# Designing a minibinder against a DUF2513 protein

The target is a bacterial DUF2513 domain-containing protein.

Target sequence: MEKISIQQLMKLYLDTMDKCGVYLLNESDQVIAHHIFEEFDTGVISFLHINSLQALYDAGWITNEVVCKSSALRTLVMELQQGKEWNIYAVRHSPSWRKVLELADEIKKDNTWDTFI

Starting binder: MSKVEEVYEELREAMQKALEDQSSEEIDDLFFDFLKKAAEKLNLDKNSPEFKKFIEDLLDIIDKVAKDNYGGIADFLKKKLQRAGKRLRRLQ

Predicted complex (target, then binder):
Amino acid sequence: MEKISIQQLMKLYLDTMDKCGVYLLNESDQVIAHHIFEEFDTGVISFLHINSLQALYDAGWITNEVVCKSSALRTLVMELQQGKEWNIYAVRHSPSWRKVLELADEIKKDNTWDTFI
Amino acid sequence: MSKVEEVYEELREAMQKALEDQSSEEIDDLFFDFLKKAAEKLNLDKNSPEFKKFIEDLLDIIDKVAKDNYGGIADFLKKKLQRAGKRLRRLQ
């Protein structure tokens, strides 16, 4: 099987990032469950993996700052997966989840400023 | 070529298509459609232990086929297949 293209890698990275953000606090439980526990959970493992981020950086699609923040975001989410805060209530109320949602928004803001490559 | 070998080639084709140009949600549908057709071709009851073993065999193939990709791609594809399997079992 051929490697994923850099264009498809970037597309799936952006799709993943779109599923996490402070906006979720204004959404229904069904939207949070779908966006976080189905889409973001699945995508964060692969498309925020350091090897994927490095490929996007080497191709000039993201900055080193975005690599660092995205890698940190992945680490935070994987820690939450291992704990007792892997549920909708925690997404809405936990300080750890607030940090995740805000970091995701910060990354998306940085990507918008840096898309001129 | 045996029916099982045909199904494994169809898995490879679905994986390649998923990594070529499909959105995350289109990948869900792609794997659901693949798995539904594969279960029919192999006469597998979705609630049987044989179906569970079949899913495990497919996950092993994903690991082997996607090993040269970027880190976590195999895990992504396996989670999509597992969700498709759960979705198929919920249909009556």
């Amino acid at each position: 099987m051929e490697k994923i293209s850099i264009q498809q890698l970037m597309k799936l990275y952006l799709d993943t990032m779109d599923k996490c953000g402070v906006y979720l606090l204004n959404e229904s439980d069904q939207v949070i469950a779908h966006h976080i526990f189905e889409e973001f959970d699945t995508g964060v493992i692969s498309f925020l993996h350091i090897n994927s981020l490095q490929a996007l950086y080497d191709a000039g699609w993201i900055t080193n700052e975005v690599v660092c923040k995205s890698s940190a975001l992945r680490t935070l989410v994987m820690e939450l997966q291992q704990g007792k805060e892997w549920n909708i209530y925690a997404v809405r109320h936990s300080p750890s989840w607030r940090k995740v949602l805000e970091l995701a928004d910060e990354i998306k803001k940085d990507n918008t400023w840096d898309t001129f490559i | 070529m045996s029916k099982v070998e045909e199904v494994y080639e169809e898995l490879r084709e679905a994986m390649q298509k998923a990594l070529e140009d499909q959105s995350s949600e289109e990948i869900d549908d792609l794997f659901f459609d693949f798995l539904k057709k594969a279960a029919e071709k192999l006469n597998l009851d979705k609630n049987s232990p044989e179906f569970k073993k079949f899913i495990e065999d497919l996950l092993d193939i994903i690991d082997k086929v996607a090993k040269d990709n970027y880190g976590g791609i195999a895990d992504f594809l396996k989670k999509k297949l597992q969700r498709a399997g759960k979705r198929l079992r919920r249909l009556q």

All structures and binding effects here are a model's predictions, presumably reasonable but never measured.

## Round 1: G72Y

The swap G72Y, in the binder's fourth helix, is predicted to improve binding. Glycine only grazes the target, whereas tyrosine lies against target S46, H49, N51 and S52, with a backbone hydrogen bond to S46. The ring probably helps by covering surface that glycine leaves bare. Y72 is kept.

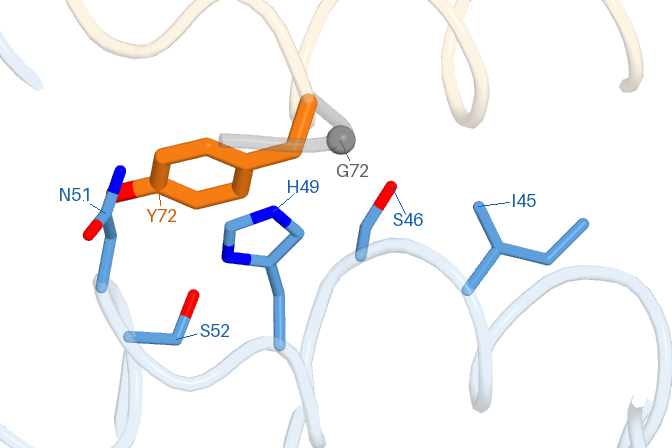
G72Y, with the old residue in gray, the new in orange, and target I45, S46, H49, N51 and S52 in blue. The close-ups each come from a single predicted structure, whose polar contacts are dashed; only those that persist from model to model count as bonds in the text.

## Round 2: I27L + K80R

With I27L + K80R, predicted binding is much weaker than for the best design so far. In the binder's second helix, leucine loses isoleucine's contact with target L12. In the fourth, arginine still reaches target T42 but gives up lysine's salt bridge to target E39. Either loss could matter, conservative as both swaps look, and neither is kept.

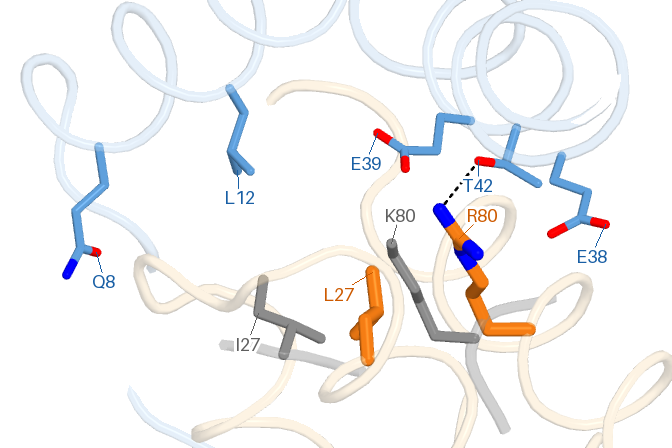
I27L + K80R beside target Q8, L12, E38, E39 and T42.

## Round 3: L19D + S23W

L19D + S23W makes a far poorer predicted binder and is discarded. Beforehand, L19 in the binder's first helix rests on target M1 and I4, while loop residue S23 only skims the target. The variant cannot be placed reliably, so its contacts are unknown. A charge at a hydrophobic contact or a bulky ring in the loop could be responsible.

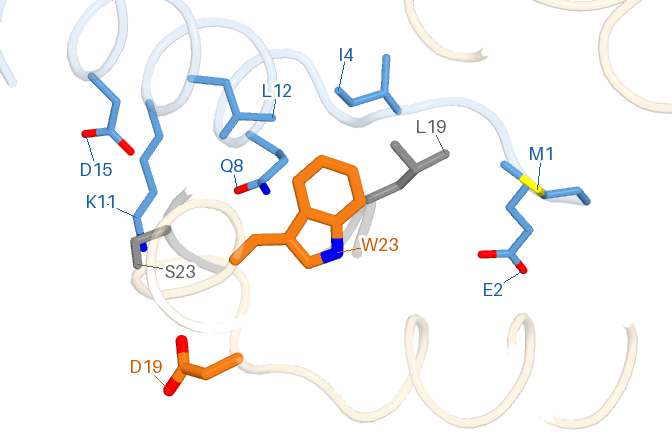
L19D + S23W laid onto the earlier design's pose, near target M1, I4, K11, L12 and D15.

## Round 4: D28S + Y70P

D28S + Y70P is predicted to improve binding greatly. In the binder's second helix, D28 holds a negative charge near target E39, and serine replaces that likely repulsion with a hydrogen bond. Nearby, binder E25 gains contacts with target K19, H34 and E39.

In a binder loop, proline gives up tyrosine's contact with target I4 and only brushes target K3. Charge relief is the more obvious explanation, but the swaps are not tested apart. Both carry forward.

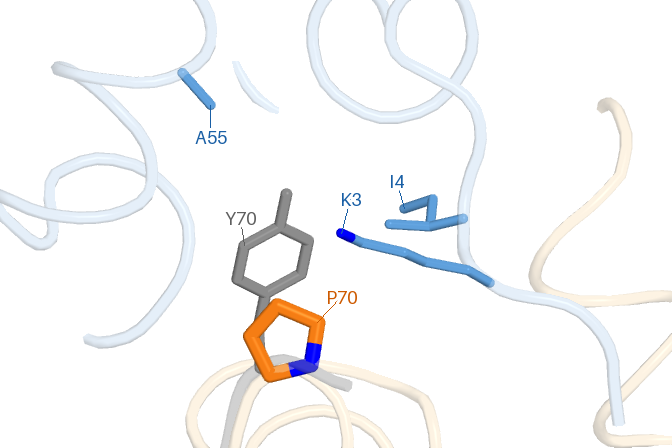
Y70P with target K3, I4 and A55.

## Round 5: Q22K + N69Q

Predicted binding is stronger after Q22K + N69Q, both in binder loops. Position 22 keeps its backbone hydrogen bond to target Q8. Glutamine at 69 preserves asparagine's hydrogen bonds to the backbone of target E2 and I4 and its contact with K3, and also reaches target M1. That extra reach may contribute. Both swaps join the best design so far.

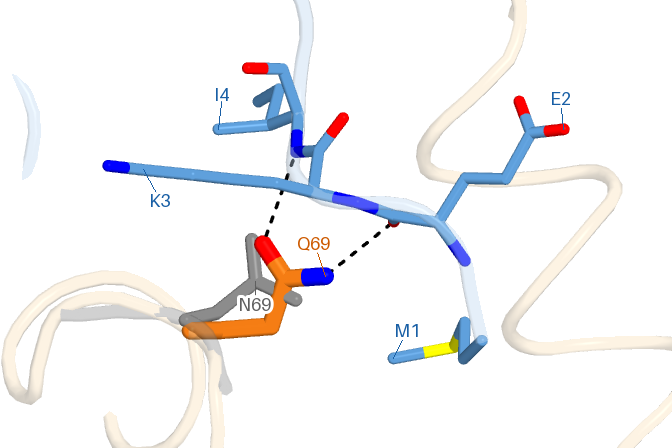
N69Q alongside target M1, E2, K3 and I4.

## Round 6: L19M + Y72Q

L19M + Y72Q is predicted to be harmful. Methionine shifts binder position 19 from target M1 to I4. Glutamine at 72 still touches target H49 and finds a hydrogen bond to target R74, but loses the ring's packing against S46, N51 and S52. The bond from binder S28 to target E39 also disappears. The new contacts apparently fail to repay these losses, and the pair is dropped.

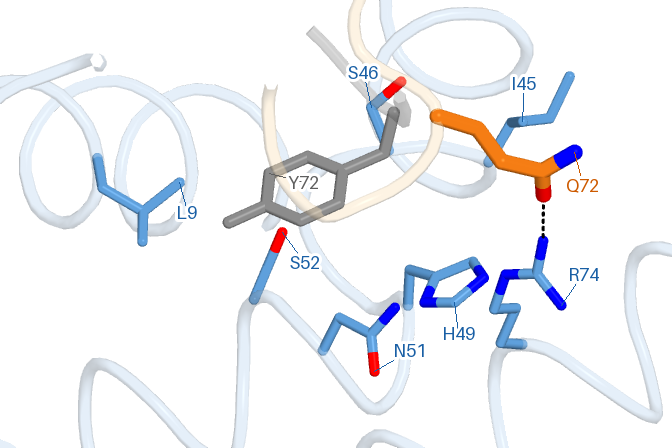
Y72Q among target S46, H49, N51, S52 and R74.

## Round 7: I73L

On its own, I73L in the binder's fourth helix is predicted to impair binding. Both side chains sit against target I4 and F47, so their direct contacts do not explain the result. Neighboring binder Y72 loses touch with target N51 and S52, suggesting that the different branching alters how the helix settles. I73 stays.

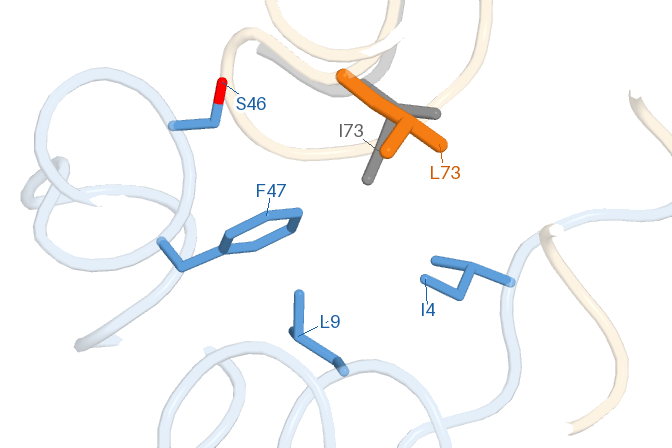
I73L with target I4, L9, S46 and F47.

## Round 8: P70E

P70E leaves predicted binding about the same. Proline in this binder loop hardly meets target K3, and glutamate makes only glancing contact with target K3 and N51. The position seems to contribute little directly, which suggests that round 4 does not depend on proline in particular. P70 is retained.

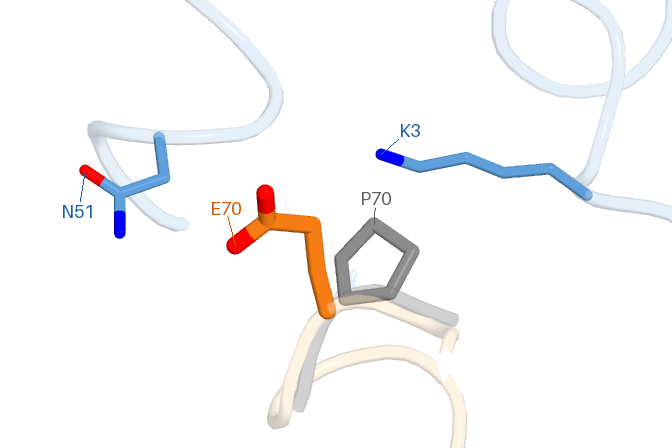
P70E near target K3 and N51.

## Round 9: L19N + F76E

The L19N + F76E variant is a much poorer predicted binder and is set aside. In the best design so far, L19 touches target M1, and F76 in the fourth helix covers target T42, S46 and F47. No dependable arrangement emerges for the variant. Polar replacements plausibly spoil this packing, though each swap's share is unknown.

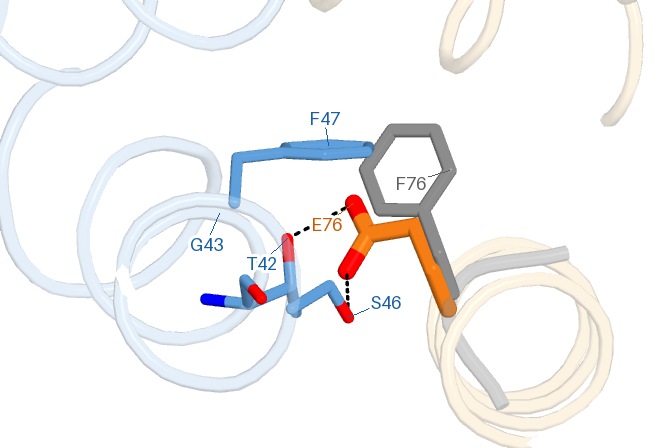
F76E with target T42, G43, S46 and F47.

## Round 10: I27F + Q69F

I27F + Q69F is predicted to impair binding severely. Although larger than isoleucine, binder F27 scarcely contacts target L12. Binder F69 keeps target M1, but its ring cannot supply glutamine's hydrogen bonds to the backbone of target E2 and I4. Hydrophobic bulk seems a poor substitute for fit and polar pairing, and neither swap survives.

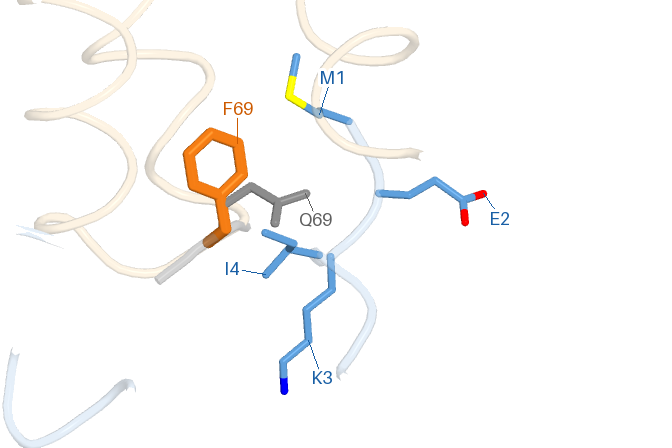
Q69F beside target M1, E2, K3 and I4.

## Round 11: I27K + R83Q

Predicted binding is far weaker with I27K + R83Q. Lysine at binder position 27 trades packing against target L12 for a salt bridge with target D15. In the binder's fourth helix, glutamine at 83 keeps a hydrogen bond to the backbone of target E38, but loses arginine's bond to the F37 backbone and its salt bridge with target D41. Either change could outweigh the new charge pair, and both are rejected.

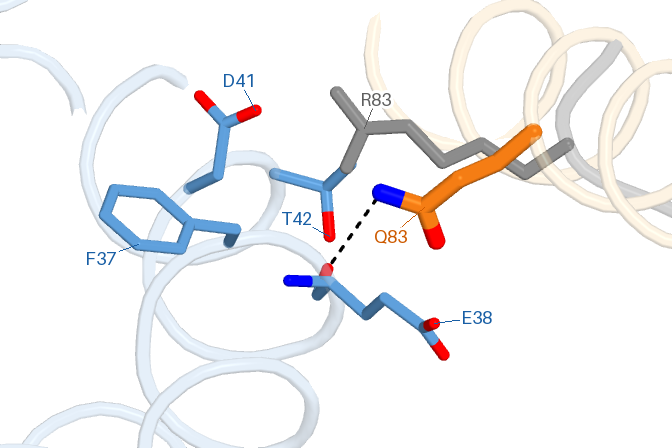
R83Q with target F37, E38, D41 and T42.

## Round 12: I27L + K79L

I27L + K79L is predicted to be very harmful and is not adopted. Leucine at binder position 27 again slips away from target L12, while position 79 in the fourth helix touches target T42 with either side chain. The echo of round 2 casts suspicion on I27L, although removing the lysine's charge may also matter.

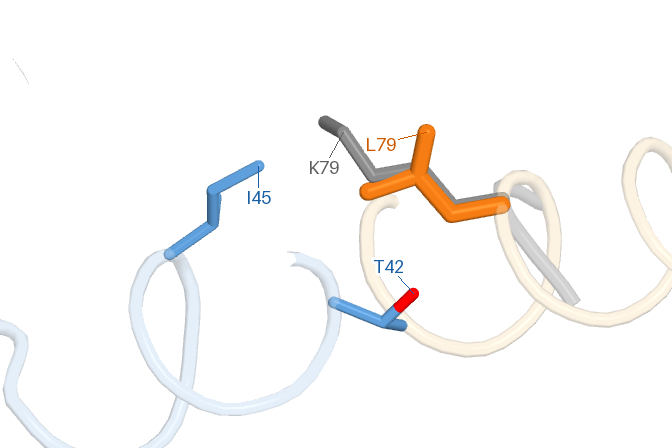
K79L next to target T42 and I45.

## Round 13: D21H

D21H gives a poorer predicted binder. This binder loop residue's backbone hydrogen bond moves from target K11 to Q8, and binder R83 loses its bond to the backbone of target E38. Aspartate's negative charge may suit the nearby target K11, with which it forms a salt bridge in some variants. D21 remains.

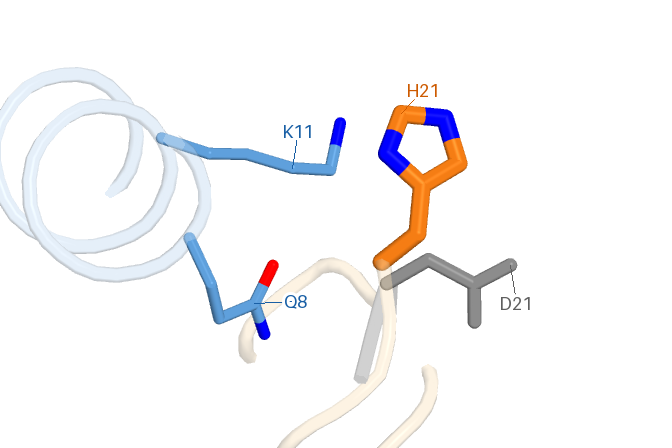
D21H with target Q8 and K11.

## Round 14: Q69N + Y72E

With Q69N + Y72E, predicted binding is weaker. Returning binder position 69 to asparagine preserves the hydrogen bonds but loses target M1. Glutamate at 72 keeps most of tyrosine's contacts but loses target S52. Reduced coverage at either site would fit the earlier rounds. The best design so far is unchanged.

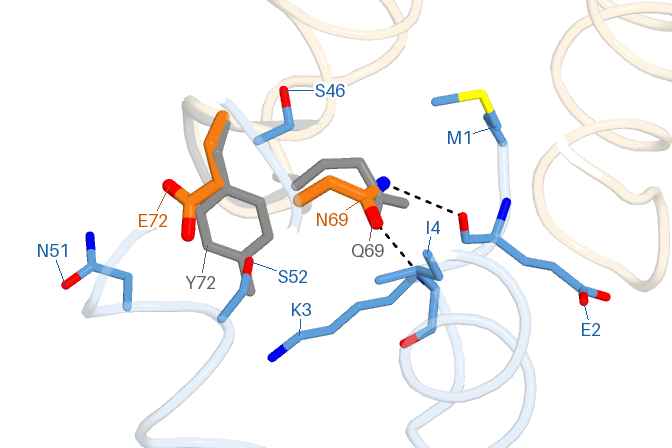
Q69N + Y72E with target M1, E2, K3, I4, S46, N51 and S52.

## Round 15: F76V + R83D

F76V + R83D is predicted to impair binding greatly and is abandoned. The variant's placement is too uncertain to read contacts from. Valine probably cannot span target T42, S46 and F47 as binder F76 does, and aspartate at 83 would put a negative charge where arginine pairs with target D41.

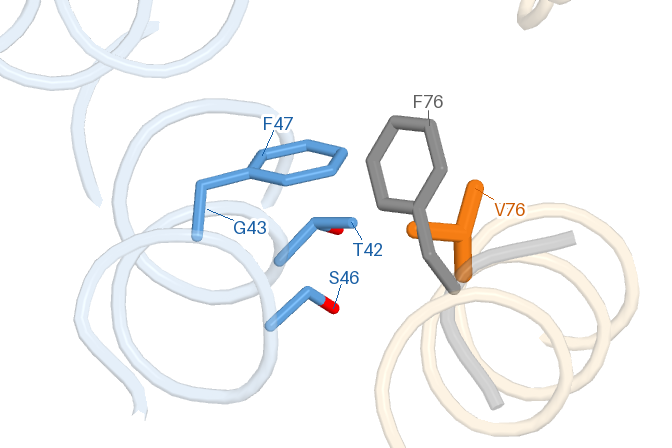
F76V beside target T42, G43, S46 and F47.

## Round 16: Y72L + I73K

Y72L + I73K yields a far poorer predicted binder. Binder L72 leaves tyrosine's patch for target F47, while binder K73 leaves target I4 and F47 for S46 and H49. This near exchange of partners suggests that the helix shifts, perhaps keeping lysine's charge out of a hydrophobic site. Neither swap is kept.

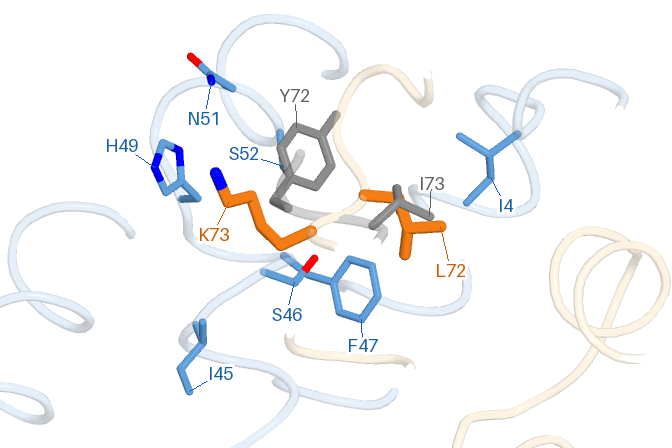
Y72L + I73K among target I4, S46, F47, H49, N51 and S52.

## The final design

The best design overall carries Q22K + D28S + N69Q + Y70P + G72Y. It is a far better predicted binder than the start, and its interface is modelled with confidence.

Final binder: MSKVEEVYEELREAMQKALEDKSSEEISDLFFDFLKKAAEKLNLDKNSPEFKKFIEDLLDIIDKVAKDQPGYIADFLKKKLQRAGKRLRRLQ

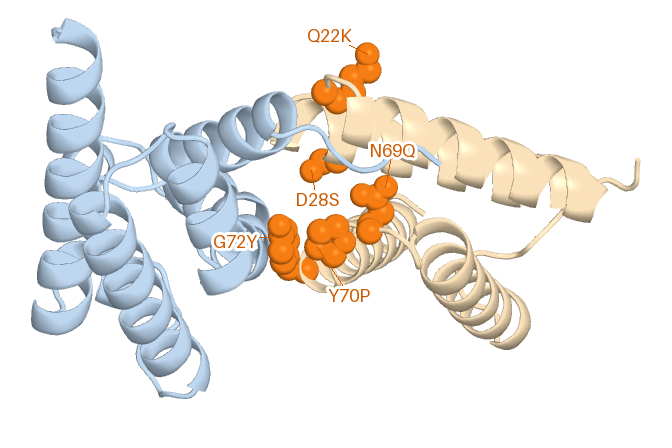
The final complex, with the target in pale blue, the binder in pale orange and the side chains that differ from the start as orange spheres.

## What this target wants from a binder

Along the binder's fourth helix, the predictions favor broad, well-fitted side chains: tyrosine at 72 over target S46, H49, N51 and S52, isoleucine at 73 against target I4 and F47, and phenylalanine at 76 across target T42, S46 and F47. Single swaps support the choices at 72 and 73, while the case for 76 rests on pairs.

Facing target E39 and D41, they favor positive residues at binder positions 80 and 83 and a small, neutral hydrogen-bonding residue at 28. Elsewhere they favor isoleucine at 27 against target L12, leucine at 19 against target M1, glutamine at 69 along the target's N-terminal backbone, and aspartate at 21 near target K11. Of these, only position 21 is tested alone. Binder position 70 accepts proline or glutamate.

The predictions argue against putting charges at hydrophobic contacts, placing acids at binder positions 28 or 83, and assuming that leucine can stand in for isoleucine.